Scientist: The surface this antibody Fv covers on the molybdopterin synthase sulfur carrier subunit spans several strands, their neighbouring loops and a bit of helix.

The target is: MKIYARFFALYRERVGQTMVEMDLPEDATVADLVDDVLKRWPDFSPEPSKIVTAANKEYVKHTHVLEDGDEVAFIPPVSGGA

The starting binder is: VH: QVQLQESGPGLVKPSETLSLTCTVSGFTESFYEVHWVRQAPGKGLEWLGVIVYELGTEYNTPFTSRLTISVDTSKNQFSLKLSSVTAADTAVYYCARFHKLALEHWGQGTLVTVSS VL: EIVLTQSPDFQSVTPKEKVTITCRASQSVGKFLHWYQQKPDQSPKLLIKHASTLESGIPSRFSGSGSGTDFTLTINSLEAEDAATYYCQQEEVLPWTFGQGTKLEIK

A model of the two together, with the target as the first chain:
Amino acid sequence: MKIYARFFALYRERVGQTMVEMDLPEDATVADLVDDVLKRWPDFSPEPSKIVTAANKEYVKHTHVLEDGDEVAFIPPVSGGA
Amino acid sequence: QVQLQESGPGLVKPSETLSLTCTVSGFTESFYEVHWVRQAPGKGLEWLGVIVYELGTEYNTPFTSRLTISVDTSKNQFSLKLSSVTAADTAVYYCARFHKLALEHWGQGTLVTVSS
Amino acid sequence: EIVLTQSPDFQSVTPKEKVTITCRASQSVGKFLHWYQQKPDQSPKLLIKHASTLESGIPSRFSGSGSGTDFTLTINSLEAEDAATYYCQQEEVLPWTFGQGTKLEIK
């Protein structure tokens, strides 16, 4: 199935793209998507399990099961005044 | 159904600030994403920037010093301000909602003329 | 920034004919290229997303193809209502950019 990963701010800078099409097995989870992102970009995040994600404009846990055509946004941490 | 409507003054004097509002109805999603695009008369489309819930704004490079995009979520209103305008800023200004992986919903646009 | 160059800039066409419009990107945009139709005094209307996916409600005479740097919009049997300006747009990298447009007129 096809999943569309979206990247913002520092994540977009590390990836070099605003969106990437990812191929995943049926019934794959957000955790599986995160794993594939880190395989392609090993320096994407020092704590992958803490990456905030949203599927189709709704925040989801990494255990969330994905559907074909889903948009998954990788939400970077907010930089506090520094 | 989602509707976007741009509004603001049709005429702005050079060196002043262009200020527009985009009023959005018919969407209830918590993760909003609204883009601004303009089109000079007889010319093509130019992407200005975006505001995304909790992520803030991104601006096209030529506009980073003059452009402010903001939102008032209590009114479902998105705003665009462009300072220090010149005749080159005369255009139709559109707001558009990013949905289903594209700019799917567009307002009707509002013409802003920069003239003395 | 990624420059999108459309061809042709302008074309005068006869109804029922096949029309082909191309969009070339200055670097790869993968499949993240969209096509819009804009009629005079109207906002742009999404036709095709991700190079080839037809937007709901768009007639099947419209189709798109390509990936990477070379993309094509095809109108298989032109109708009079298809007279408009067509734009490609990339979403691979910021800033998002549009092609310069292709204006189609009816002979």
């Amino acid at each position: 199935m096809k999943i569309y990963a979206r990247f913002f701010a520092l994540y977009r800078e590390r990836v070099g793209q605003t969106m990437v099409e990812m191929d995943l097995p049926e019934d794959a989870t957000v955790a599986d998507l995160v794993d594939d992102v880190l395989k392609r970009w090993p320096d994407f995040s020092p704590e992958p399990s803490k990456i905030v994600t949203a599927a189709n404009k709704e925040y989801v846990k990494h255990t969330h099961v994905l559907e074909d055509g889903d948009e998954v946004a990788f939400i970077p941490p907010v930089s506090g005044g520094a | 159904q989602v509707q976007l409507q741009e509004s603001g003054p049709g005429l702005v004097k050079p060196s002043e600030t262009l200020s527009l509002t985009c009023t959005v109805s018919g969407f209830t999603e918590s993760f909003y994403e609204v883009h601004w695009v303009r089109q000079a008369p007889g010319k093509g489309l130019e992407w200005l920037g975006v505001i995304v819930y909790e992520l803030g704004t991104e601006y096209n490079t030529p506009f980073t010093s003059r452009l402010t995009i903001s939102v008032d979520t209590s009114k479902n209103q998105f705003s665009l301000k462009l300072s220090s305008v010149t005749a080159a800023d005369t255009a139709v200004y559109y707001c558009a909602r990013f949905h289903k992986l594209a700019l799917e919903h567009w307002g009707q646009g509002t013409l802003v003329t920069v003239s003395s | 920034e990624i420059v999108l160059t459309q061809s042709p800039d302008f074309q005068s066409v006869t109804p029922k004919e096949k029309v082909t419009i191309t969009c070339r990107a200055s670097q790869s945009v993968g499949k993240f290229l969209h096509w819009y139709q804009q009629k005079p005094d109207q906002s742009p209307k999404l036709l095709i997303k991700h190079a080839s996916t037809l937007e709901s409600g768009i007639p099947s005479r419209f189709s798109g193809s390509g990936s990477g740097t070379d993309f094509t919009l095809t109108i298989n049997s032109l109708e009079a209502e298809d007279a408009a300006t067509y734009y490609c747009q990339q979403e691979e990298v910021l800033p998002w950019t549009f092609g310069q447009g292709t204006k189609l007129e009816i002979k």

Colleague: That surface mixes nonpolar patches with charged side chains. I number each chain sequentially and call binder residues heavy or light. Every structure and binding effect here is a computed judgement of a modelled interface, not a measurement.

Scientist: Light Glu92 lies against target Gln17 and hydrogen-bonds to it, while its backbone bonds to target Thr18. Would light E92Q be a gain or a loss?

Colleague: A predicted gain, so it becomes the running best. Glutamine has nearly the same shape without the charge. It makes the same contacts, so they don't explain the improvement.

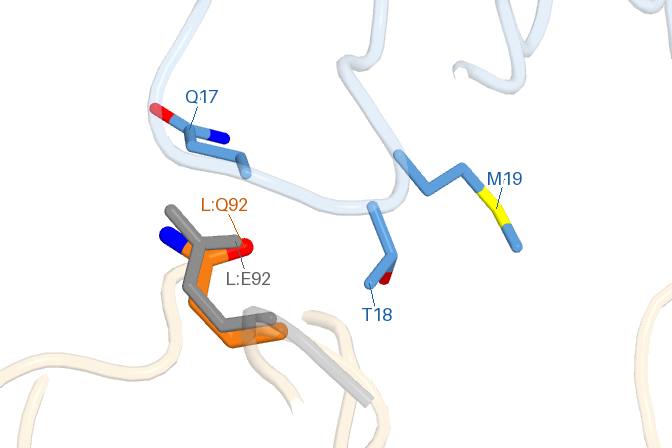
Light E92Q beside target Gln17, Thr18 and Met19, with the old side chain gray, the new one orange and target residues blue. The close-ups each come from a single predicted structure, whose polar contacts are dashed; the description keeps to bonds found in a majority of the models.

Scientist: Light Leu94 rests against target Arg12 and Thr18. How does light L94S affect affinity?

Colleague: Predicted affinity decreases, and leucine stays. Serine only grazes Thr18 and loses Arg12, probably being too small and polar to cover their carbon-rich parts.

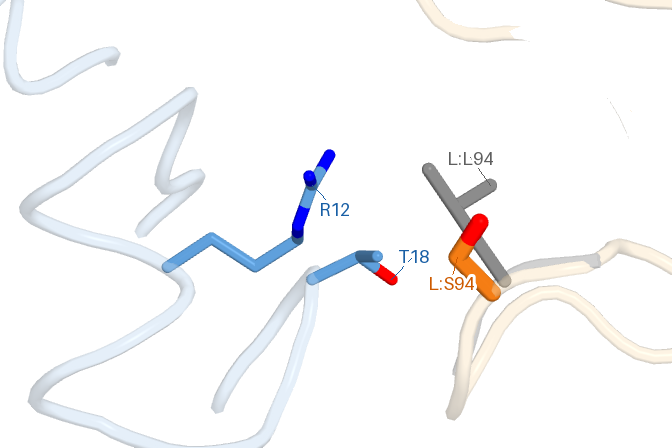
Light L94S with target Arg12 and Thr18.

Scientist: This step pairs heavy L101I with light V93I. Heavy Leu101 nestles against target Tyr4, Met19 and Glu71, while light Val93 skims target Gly16 and Thr18. What is the consequence for binding?

Colleague: Greatly reduced binding is predicted, so neither is kept. Light Ile93 skims the same residues, but heavy Ile101 retains just a faint touch on Glu71. Branching nearer the backbone may spoil that fit, though the step isolates neither edit.

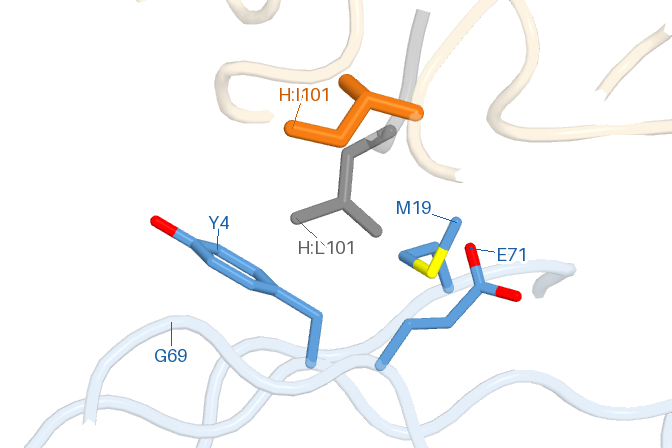
Heavy L101I with target Tyr4, Met19, Gly69 and Glu71.

Scientist: Light Glu91 hydrogen-bonds through its backbone to target Thr18. Is light E91N worth synthesizing for tighter binding?

Colleague: Probably not; predicted binding is about the same, and the running best stands. The bond survives, plausibly because it needs no particular side chain. Elsewhere, gains such as light His50 bonding to target Glu21 accompany losses such as the salt bridge from heavy Glu33 to target Lys57.

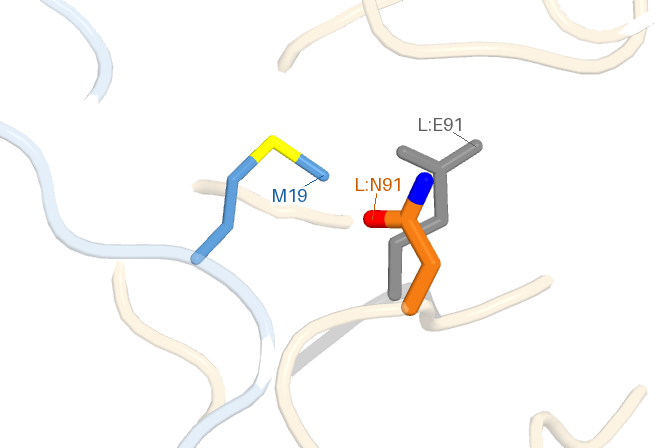
Light E91N near target Met19.

Scientist: Heavy Tyr32 has no lasting target contact, and light Trp96 only brushes target Arg6 and Thr18. Does heavy Y32P with light W96F leave binding intact?

Colleague: Yes, and predicted binding improves, so both join the running best. Neither new residue holds onto the target, leaving the gain unexplained by contacts. Proline might stiffen its loop, or the smaller ring might ease crowding.

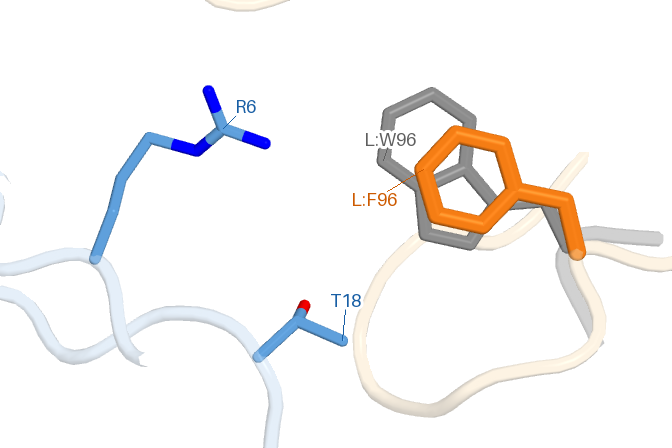
Light W96F with target Arg6 and Thr18.

Scientist: Heavy Ser30 shares a backbone hydrogen bond with target Lys57, and bonds to target Glu58 through both backbone and side chain. Is heavy S30D a gain or a loss?

Colleague: A predicted loss, so serine remains. Aspartate keeps the Lys57 bond but merely leans on target Glu58. It likely suffers from replacing a hydrogen-bond donor with a negative charge beside an acid.

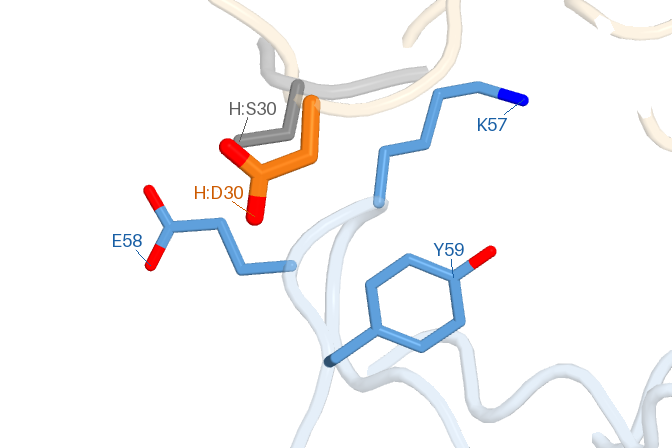
Heavy S30D with target Lys57, Glu58 and Tyr59.

Scientist: In the running best, heavy Val52 hardly reaches target Phe8. What does heavy V52F do to affinity?

Colleague: Computed affinity increases, and the edit carries forward. The new ring settles against Phe8, suggesting that it fills space valine leaves open. Heavy Glu58 also gains a hydrogen bond to the backbone of target Ala9, and light Gln92 pairs backbones with target Met19.

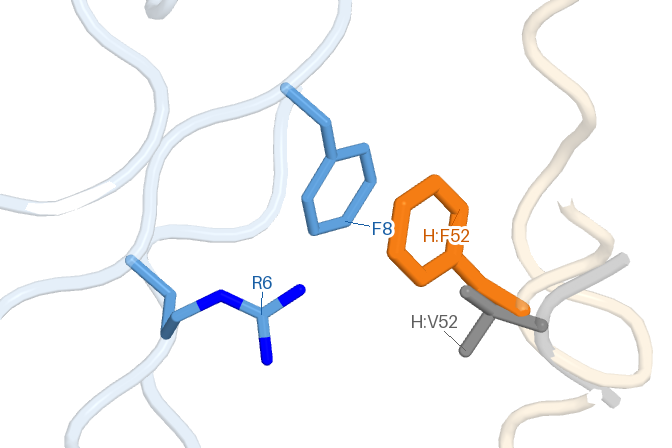
Heavy V52F with target Arg6 and Phe8.

Scientist: Light Gln92 now lies against target Gln17 and pairs backbones with target Thr18 and Met19. How would you sum up light Q92N?

Colleague: Sharply reduced binding in the prediction, so glutamine stays. Asparagine hydrogen-bonds to Gln17 and Thr18 but loses the Met19 bond, and light Val93 loses its hold on Gln17. The shorter side chain may pull the loop into a less favorable position.

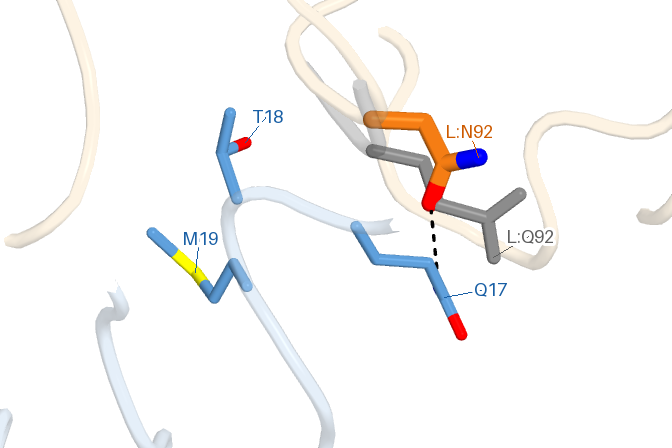
Light Q92N with target Gln17, Thr18 and Met19.

Scientist: Heavy His99 makes no consistent contact with the target. Is heavy H99G worth making?

Colleague: No, it is expected to bind worse, and histidine is retained. Glycine makes no consistent contact either, while heavy Phe31 slips off target Glu58. Direct contacts say little here; glycine may loosen the loop bearing heavy Phe98 and Leu101.

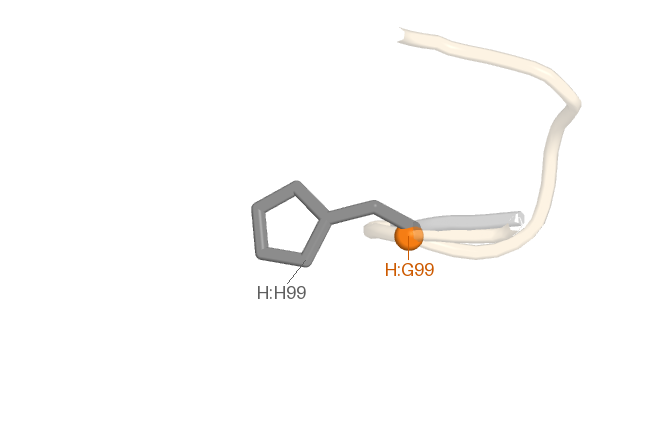
Heavy H99G, with no target residue near enough to draw.

Scientist: Heavy Leu55 sits against target Ile75. Does binding survive heavy L55R?

Colleague: Yes, predicted binding is essentially untouched, and the running best keeps leucine. Arginine reaches both Ile75 and target Val78, so its long carbon stem can probably stand in for leucine.

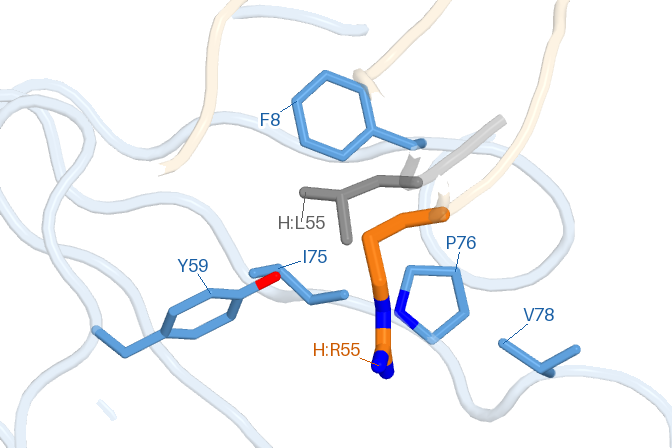
Heavy L55R with target Phe8, Tyr59, Ile75, Pro76 and Val78.

Scientist: Take heavy Y53G, E54R and L55R together. Of the old residues, only Leu55 now has a persistent contact, with target Ile75. Gain or loss?

Colleague: A computed gain, and all three enter the running best. Heavy Arg55 lies against target Val78, while Gly53 and Arg54 have no stable partners. Heavy Ser30 draws against target Glu58 and Tyr59, bonding to the latter's backbone. Since L55R alone is about neutral, the gain probably needs one or both other edits, perhaps through a change in loop shape or charge.

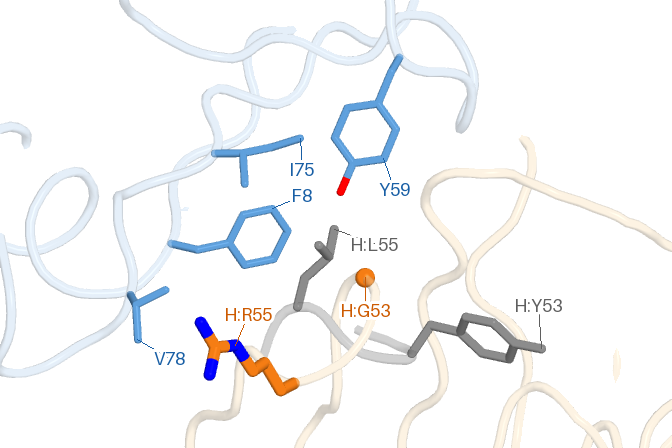
Heavy L55R and Y53G with target Phe8, Tyr59, Ile75 and Val78.

Scientist: Consider heavy F31W, R55L and E58R. Heavy Phe31 fits among target Phe8, Ala54, Lys57, Tyr59, Ala73 and Ile75, pairing backbones with Lys57. Heavy Arg55 meets target Val78, and heavy Glu58 bonds to target Ala9 and forms a salt bridge with target Arg12. What happens to affinity?

Colleague: Predicted affinity falls steeply, and the set is dropped. Tryptophan keeps the same neighbours but loses the backbone bond, and leucine returns to Ile75. Heavy Arg58 reaches target Ala82 but puts a positive charge near Arg12. That repulsion is a plausible cause, though the edits aren't separated.

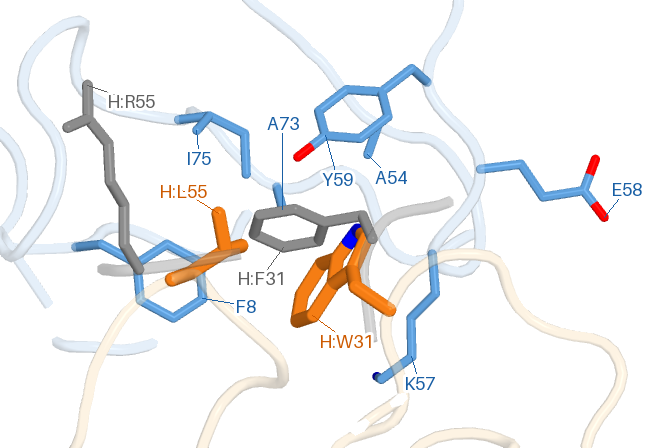
Heavy F31W and R55L with target residues including Phe8, Lys57, Tyr59 and Ile75.

Scientist: Heavy Glu33 forms salt bridges with target Arg6 and Lys57, touches target Phe8, and sits near the like charge of target Glu71. What follows from heavy E33L?

Colleague: Much weaker modelled binding, so glutamate stays. Leucine still touches Phe8 but cannot form salt bridges. Those apparently matter more than relieving repulsion from Glu71, even with heavy Glu29 now bridging to Lys57.

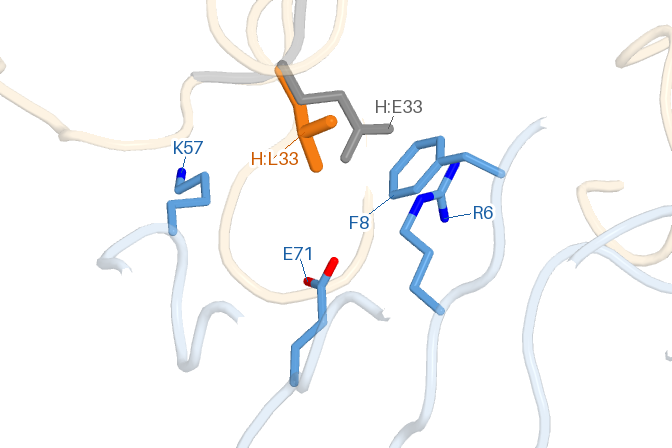
Heavy E33L with target Arg6, Phe8, Lys57 and Glu71.

Scientist: Back to heavy Glu58, which engages the backbone of target Ala9 and the charge of target Arg12. Is heavy E58M worth synthesizing?

Colleague: No, it is predicted to bind far worse and isn't kept. Methionine rests on target Phe8 and gives up both polar interactions. This single edit suggests that nonpolar contact cannot replace the carboxylate here.

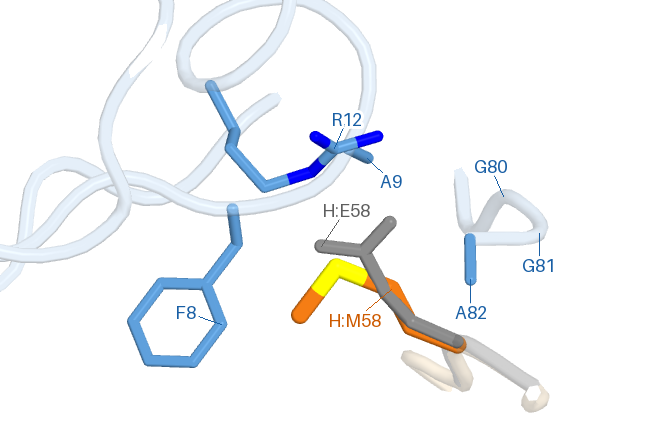
Heavy E58M with target residues including Phe8, Ala9 and Arg12.

Scientist: Heavy Glu29 leans on target Lys57, heavy Glu58 holds target Ala9 and Arg12, and light Gln92 runs along target Gln17 to Met19. Do heavy E29G, heavy E58D and light Q92K together leave binding intact?

Colleague: No, they severely impair predicted binding, and the running best stands. Glycine only grazes target Lys57 and Glu58. Aspartate keeps the hydrogen bond and salt bridge but loses the snug fit against Ala9, while lysine preserves glutamine's contacts. Heavy Phe31 also loses target Phe8, and light Phe32 loses target Glu21. Small losses may add up, but no single edit can be blamed.

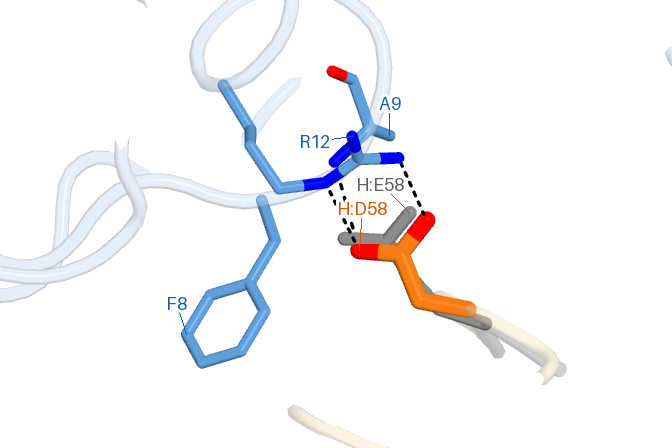
Heavy E58D with target Phe8, Ala9 and Arg12.

Scientist: Which design is best overall?

Colleague: The one carrying heavy Y32P, V52F, Y53G, E54R and L55R with light E92Q and W96F. Its predicted binding is far better than the start's, and its interface is modelled with confidence.

Its sequence is: VH: QVQLQESGPGLVKPSETLSLTCTVSGFTESFPEVHWVRQAPGKGLEWLGVIFGRRGTEYNTPFTSRLTISVDTSKNQFSLKLSSVTAADTAVYYCARFHKLALEHWGQGTLVTVSS VL: EIVLTQSPDFQSVTPKEKVTITCRASQSVGKFLHWYQQKPDQSPKLLIKHASTLESGIPSRFSGSGSGTDFTLTINSLEAEDAATYYCQQEQVLPFTFGQGTKLEIK

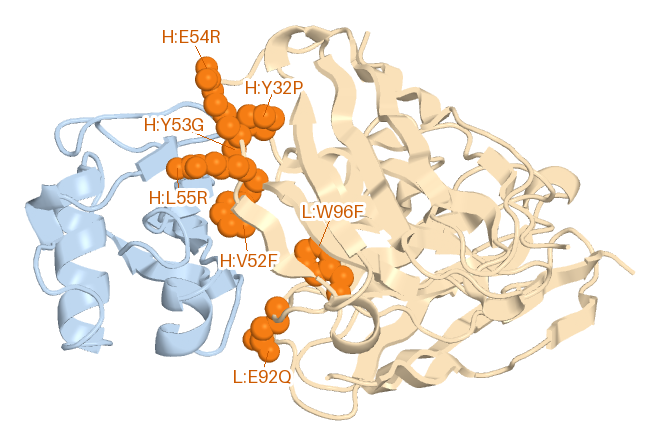
The whole final complex, with the target pale blue, the binder pale orange and side chains that differ from the start as orange spheres.

Scientist: So what does this target want from a binder?

Colleague: The predictions favor acids facing its positive charges: heavy Glu33 for target Arg6 and Lys57, and heavy Glu58 for target Arg12. They favor aromatic rings at heavy 31 and 52 around target Phe8, leucine at light 94 against target Arg12 and Thr18, and probably leucine at heavy 101 against target Tyr4 and Met19. Neutral hydrogen-bonding residues suit the loops, with heavy Ser30 beside target Glu58 and light Gln92 along target Gln17 to Met19.

Light 91 and heavy 55 tolerate the substitutions tried, while residues without direct contacts, such as heavy His99, can still matter. The predictions argue against removing either key glutamate's charge, putting an acid at heavy 30, shortening light Gln92, or making light Leu94 small and polar.